A tyrosine on a helix, flanked by small alanine and glycine residues, is the landmark of this site on NADH-quinone oxidoreductase subunit E from Bacteroidota. A 63-residue minibinder was modelled across that helix and the surrounding surface, then edited step by step, with the best design so far serving as the template. Every structure and outcome here is a computed prediction, and none comes from an assay.

Target sequence: MNDQEKRSELLNYLHEMQNSHPQQYLTEEVLNSAAQKYGLTKAEIYGVASYYSMFSLKPRGKYIIRICQSPVCQMMGSQSLTEFLENKLRLVAGETTSDGIFTLEHTECLGRCGKAPSMMVNKDVFTELTQEKLESLIEKLKTEAK

Starting binder: SNIEIVEILEKEIFKDLFGYYNVFMRIKYRSKFGRIRPGIINIPIKEDKKGELYIKEILFKPL

Computed backbone of the complex, before any changes:
């Protein structure tokens, strides 16, 4: 198996294992299994996982917020919204709130550039975001999580 | 987002599946909110057309 084929199969394996986990992350057991299966070190597996924003190395919250970081979204103010969420939730990207409700992540282009800035909460897409819309959404989700 | 490296617990250099050398670090970091937590940093080393090595990105994941 050449390196390109190994990389493709590894990515598929990691993606499948993350998506099947109830908390949507790559457990240490999965990382160890991937290292053994593909003849790689643990550091090499961490390297692959770090390249892709979709992978998490820790349990994720009930609501996974993914903020679009494409150049168009950044021009339309996604950085200010990211800063708002970080301060509101007291998280940096990649972290989960202590109550287990929210995880904040960055994501690549969502294909919604004409309706920027955009984000996802789990599988739901939200577009033309403002701080006011975002604040309302966060409060709604906190209430529904109770 | 701003993080501060508080401690480097482990460091390793390896060649990744894209053919790049990487500096991998297991760390403890502090966020702007003051908490110290484990994480990883991975720095792919890239080569330009003149053969000069450079860093285009620094990859971070909390653990």
């Amino acid at each position: 198996m050449n390196d390109q084929e190994k990389r493709s199969e590894l990515l598929n394996y990691l993606h499948e294992m993350q998506n099947s986990h109830p908390q949507q992350y790559l457990t240490e057991e999965v990382l160890n299994s991937a290292a053994q299966k593909y003849g790689l070190t643990k550091a090499e597996i961490y390297g692959v996982a770090s390249y892709y924003s979709m992978f998490s190395l820790k349990p994720r919250g009930k609501y996974i917020i993914r903020i679009c970081q494409s150049p168009v979204c950044q021009m339309m103010g996604s950085q200010s919204l990211t800063e708002f969420l970080e301060n509101k939730l007291r998280l940096v990207a990649g972290e989960t709130t202590s109550d287990g409700i929210f995880t904040l992540e960055h994501t690549e282009c969502l294909g919604r550039c004409g309706k920027a800035p955009s984000m996802m909460v789990n599988k739901d897409v939200f577009t033309e975001l403002t701080q006011e819309k975002l604040e309302s959404l966060i409060e709604k989700l906190k209430t529904e999580a109770k | 987002s701003n993080i501060e490296i508080v401690e480097i617990l482990e460091k390793e250099i390896f060649k990744d599946l894209f053919g790049y050398y990487n500096v991998f670090m297991r760390i403890k970091y502090r966020s702007k909110f003051g908490r110290i937590r484990p994480g990883i940093i991975n720095i792919p080393i890239k080569e330009d057309k003149k053969g000069e090595l450079y860093i285009k990105e620094i990859l971070f994941k909390p653990l």

The first step changed binder lysine 32 to valine and arginine 37 to asparagine, a pair predicted to be harmless. Lys32 had formed a salt bridge with target Glu86, whereas valine only grazed target Val92. Asn37 brushed target Glu95 and no longer held a positive charge near target Lys58. The lost attraction and relieved repulsion may have cancelled, and the template stayed unchanged.

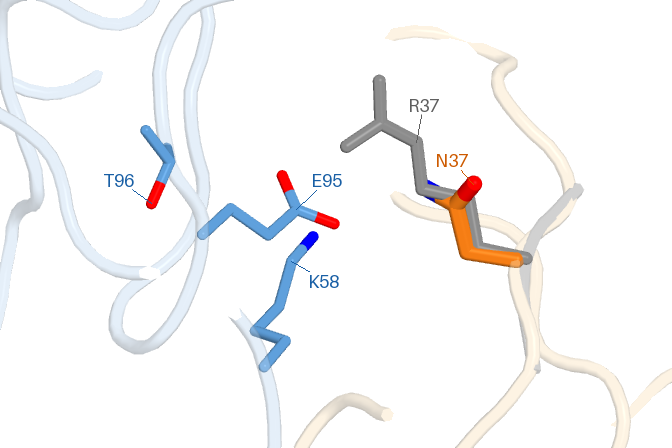
Arginine 37 to asparagine near target Lys58, Glu95 and Thr96, with the old side chain gray, the new one orange and target residues blue. These views use one predicted model apiece and draw its polar contacts as dashes; the description keeps to bonds found in a majority of the models.

Changing lysine 50 to asparagine and leucine 63 to glutamine was predicted to be harmful. Binder position 50, in a loop, made no lasting contact either way. At the binder's tail, Leu63 had rested against target Leu57, while glutamine hydrogen-bonded to target Tyr46 instead. That bond may have been poor payment for a hydrophobic contact, though the edits were not separated.

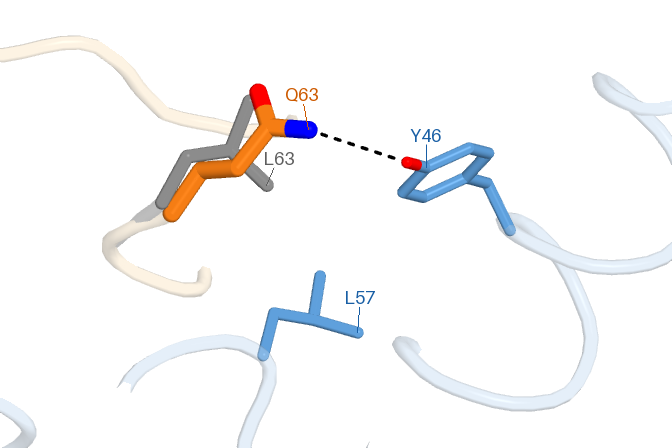
Leucine 63 to glutamine, with target Tyr46 and Leu57.

Arginine 37 to isoleucine, made alone, was also predicted to be harmful. The strand shed its charge near target Lys58, and isoleucine leaned on target Glu95. Binder Lys32 gained contact with target Val92, but binder Ser1 and Ser31 lost theirs, and binder Pro62 left target Glu95. Removing a repulsion was apparently not enough when it put a greasy group beside an acid.

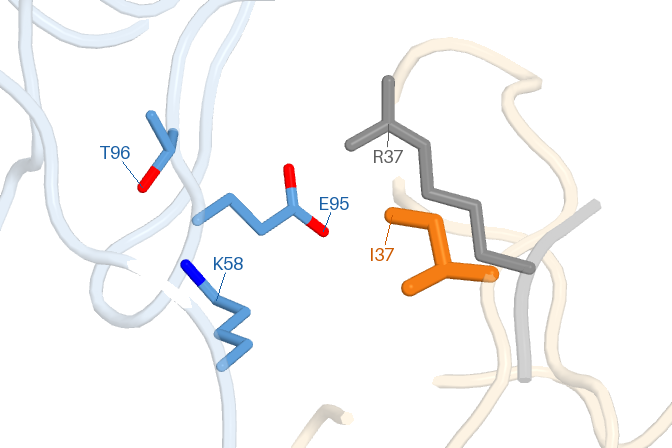
Arginine 37 to isoleucine, with target Lys58, Glu95 and Thr96.

Serine 1 to methionine with phenylalanine 33 to tryptophan was predicted to be harmless. Methionine gave up serine's hold on target Glu86 and Val92. Tryptophan kept the loop's packing against target Glu86, Asn87, Arg90 and Leu91 and reached Val92 too. Binder Ile3 and Leu63 picked up contacts, while binder Ser31 left target Val92 and the Lys32 salt bridge broke. A larger ring seemed to fit, but the pair brought no gain and was not kept.

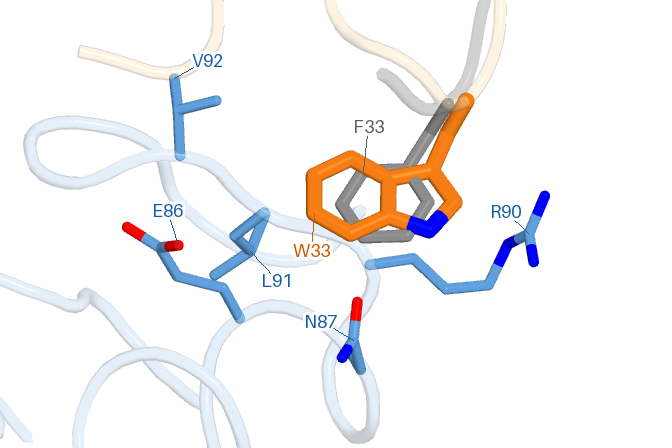
Phenylalanine 33 to tryptophan, with target Glu86, Asn87 and Arg90 to Val92.

Leucine 17 to proline, combined with leucine 63 to glutamine, was predicted to be very harmful. No reliable binding arrangement emerged. Binder Leu17 had nestled against target Lys6, Arg7 and Leu40, with a backbone hydrogen bond to Arg7. Proline restricts the backbone and may have distorted this loop. Gln63 had appeared earlier in a milder setback, which casts suspicion on proline without isolating it.

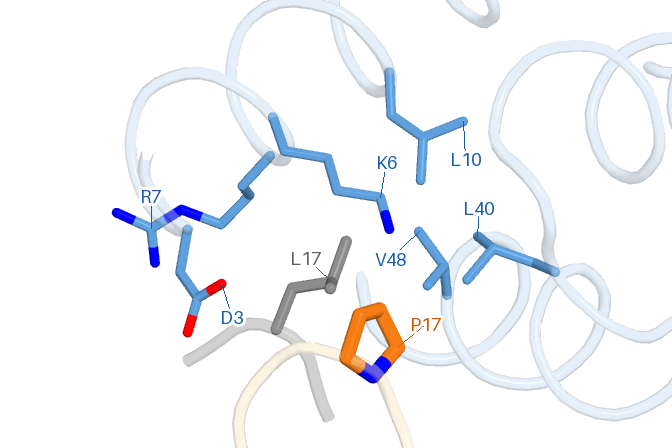
Leucine 17 to proline, with target residues including Lys6, Arg7 and Leu40.

For phenylalanine 33 to asparagine, the prediction was again very harmful. The model could not place the binder with confidence once the ring lying against target Glu86, Asn87, Arg90 and Leu91 was gone. Given the tolerance of tryptophan, this patch probably needs a broad nonpolar face to cover leucine and the carbon stems of its polar neighbours.

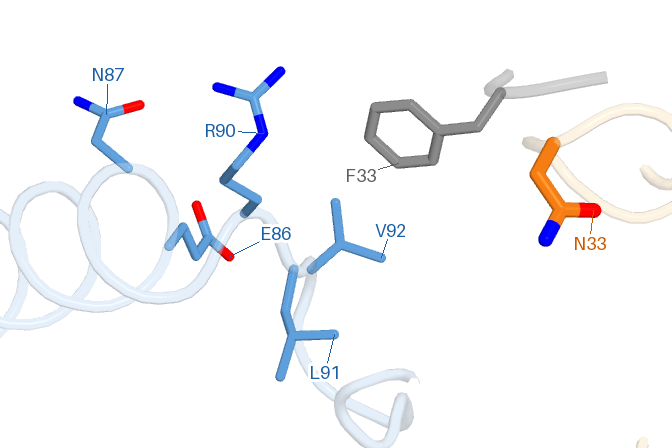
Phenylalanine 33 to asparagine, with target Glu86, Asn87, Arg90 and Leu91.

Glutamate 12 to glycine was predicted to be harmful. Binder Glu12 had touched target Ala43 from the first strand, and the variant's placement was uncertain. Glycine removes that contact and tends to loosen strands, so either packing or fold could have suffered.

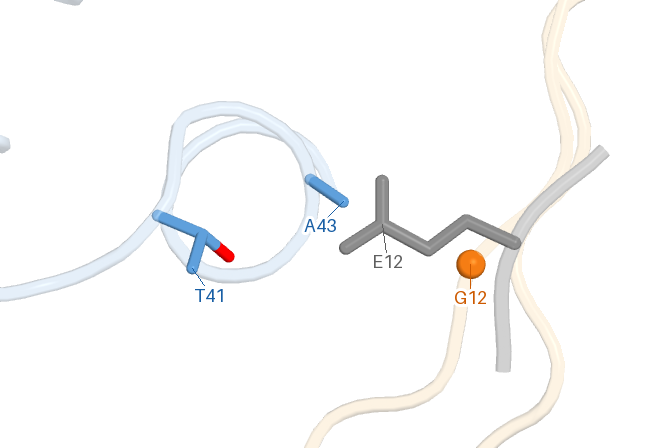
Glutamate 12 to glycine, with target Thr41 and Ala43.

The next step, phenylalanine 14 to tryptophan, was predicted to be very harmful. On that same strand, Phe14 had lain against target Ala43 and Glu44, and tryptophan yielded no trustworthy complex. The space against the helix may be too tight for a double ring.

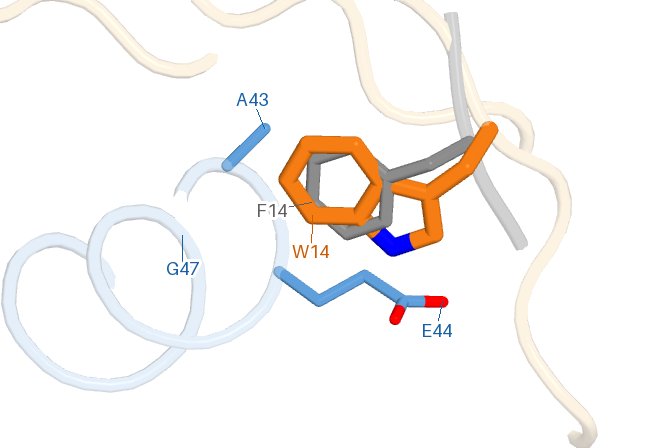
Phenylalanine 14 to tryptophan, with target Ala43, Glu44 and Gly47.

Together, leucine 17 to lysine and phenylalanine 33 to asparagine were predicted to be very harmful. The binder had no dependable position. Lysine would bring a positive charge toward target Lys6 and Arg7, but Asn33 alone had done comparable damage, so lysine's own effect remained unknown.

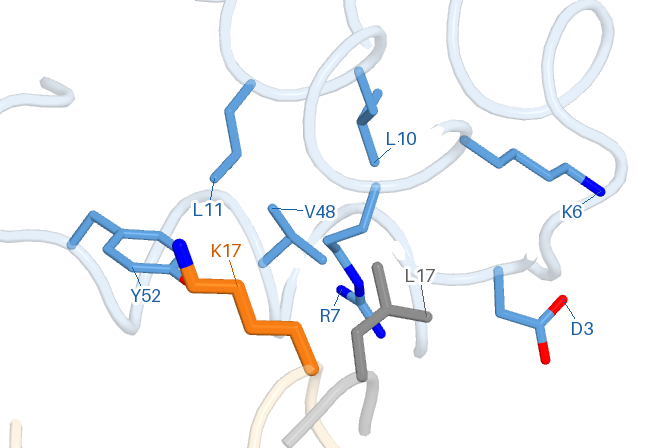
Leucine 17 to lysine, with target residues including Asp3, Lys6 and Arg7.

A very harmful result was predicted for lysine 61 to glutamate. From the binder's last strand, Lys61 had run along target Ala49, Ser50 and Leu57 and hydrogen-bonded to the backbone of target Tyr52 and Phe55. Backbone carbonyls welcome lysine's ammonium group, whereas glutamate is shorter and cannot donate to them. That mismatch probably explains why no convincing complex formed.

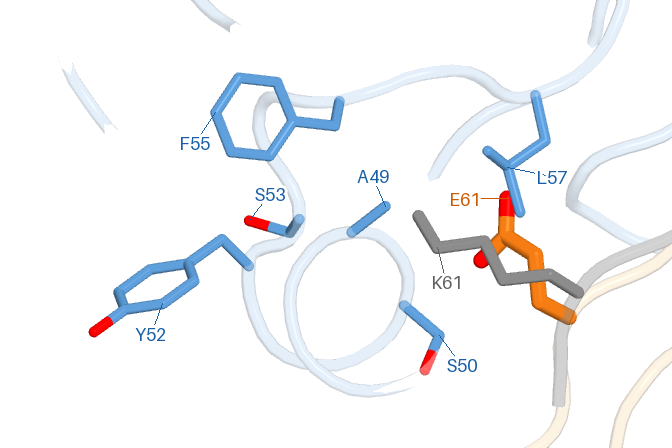
Lysine 61 to glutamate, with target residues including Ser50, Tyr52, Phe55 and Leu57.

Leucine 17 to glutamate with proline 62 to threonine was predicted to be harmless. Glu17 traded leucine's wider packing and backbone bond for a salt bridge and contact with target Arg7. Thr62 lost proline's contact with target Glu95 but stayed against target Gly94 and hydrogen-bonded to its backbone. Binder Phe18 also came away from target Tyr51. The new polar bonds may have offset the lost packing, and the starting design remained the template.

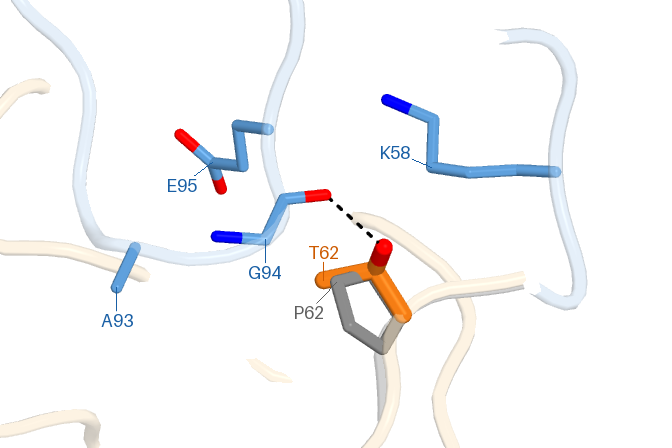
Proline 62 to threonine, with target Lys58, Ala93, Gly94 and Glu95.

Phenylalanine 24 to proline was predicted to be very harmful. Phe24 had covered target Ala43 and Tyr46 from the binder's second strand, and the variant could not be placed reliably. Proline lacks the backbone hydrogen used in strand pairing, so damage to the sheet is a plausible cause.

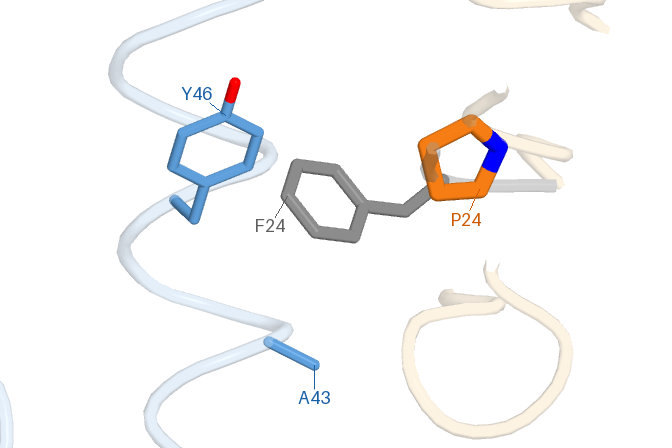
Phenylalanine 24 to proline, with target Ala43 and Tyr46.

Phenylalanine 18 to leucine was predicted to be helpful, and the variant became the template. In this binder loop, phenylalanine had touched target Arg7 and Tyr51, while leucine kept only Arg7. The contacts do not explain the gain, though a smaller side chain might sit more easily here.

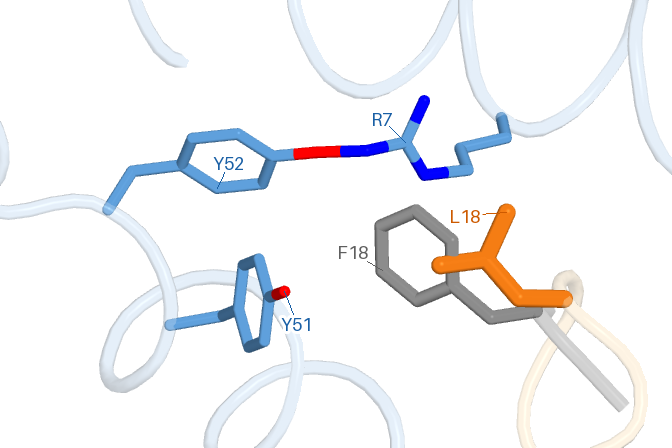
Phenylalanine 18 to leucine, with target Arg7, Tyr51 and Tyr52.

On that template, phenylalanine 24 to proline plus lysine 32 to aspartate was predicted to be very harmful. No credible arrangement was found. Aspartate would replace the salt bridge to target Glu86 with a like charge, but Pro24 had already been as damaging alone, so aspartate could not be judged.

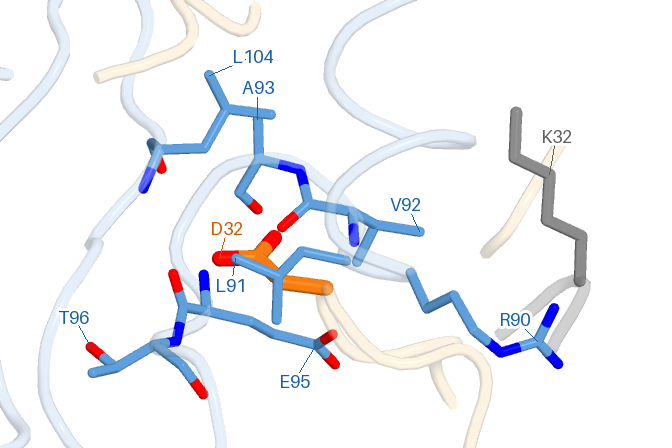
Lysine 32 to aspartate, overlaid on the earlier design's pose, with target residues including Arg90, Val92 and Glu95.

Serine 31 to threonine was predicted to be helpful and was carried forward. Both residues touched target Val92, but threonine adds a methyl group suited to that nonpolar partner and favors strand geometry, either of which could have helped. Binder Lys32 gained a hydrogen bond to target Asn87, while binder Arg37 lost a salt bridge it had made with target Glu95 in the preceding template.

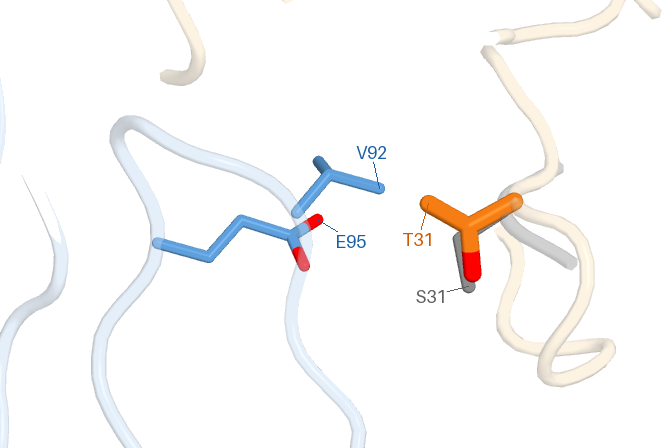
Serine 31 to threonine, with target Val92 and Glu95.

Phenylalanine 24 to leucine with arginine 26 to phenylalanine was predicted to be helpful, and both were kept. Leu24 stayed on target Ala43 but released Tyr46. Further along the strand, Phe26 took up that tyrosine, where arginine had made no stable contact. Binder Tyr20 also met target Tyr51, and binder Asn42 hydrogen-bonded to target Ser50. Sharing the helix between two nonpolar side chains may have improved the fit, though neither edit was tried alone.

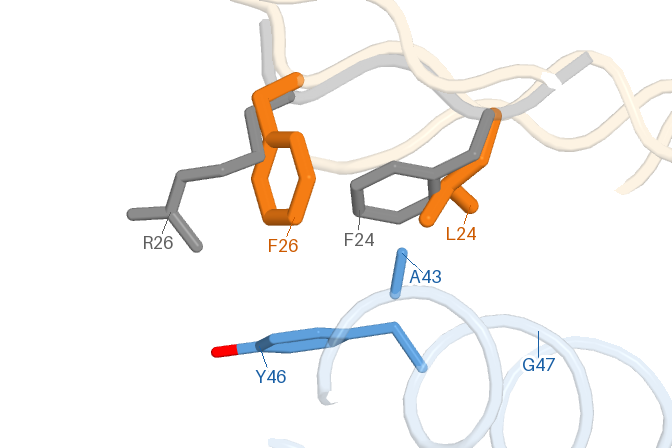
Phenylalanine 24 to leucine and arginine 26 to phenylalanine, with target Ala43, Tyr46 and Gly47.

This design, carrying Leu18, Leu24, Phe26 and Thr31, was the best overall. It was predicted to be far better than the start, with a confidently modelled interface.

Final binder: SNIEIVEILEKEIFKDLLGYYNVLMFIKYRTKFGRIRPGIINIPIKEDKKGELYIKEILFKPL

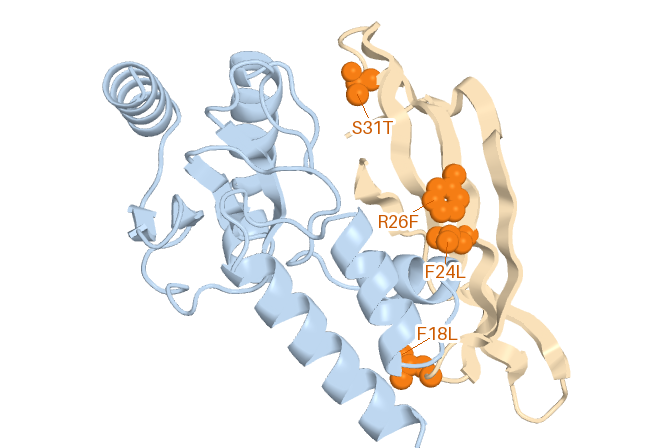
The final complex, with the target pale blue, the binder pale orange and the changed side chains as orange spheres.

For this target, the predictions favored nonpolar cover of the central helix: binder Phe14 against target Ala43 and Glu44, with binder Leu24 and Phe26 paired over target Ala43 and Tyr46. They also favored a large aromatic at binder position 33 by target Arg90 and Leu91, and lysine at binder position 61 to bond with the target backbone. Binder Leu18 suited target Arg7, and binder Thr31 suited target Val92.

The predictions argued against glycine at binder position 12, tryptophan at 14, proline at 24, asparagine at 33, isoleucine at 37 and glutamate at 61. Proline at 17 and glutamine at 63 were suspect, but were tried only alongside other edits.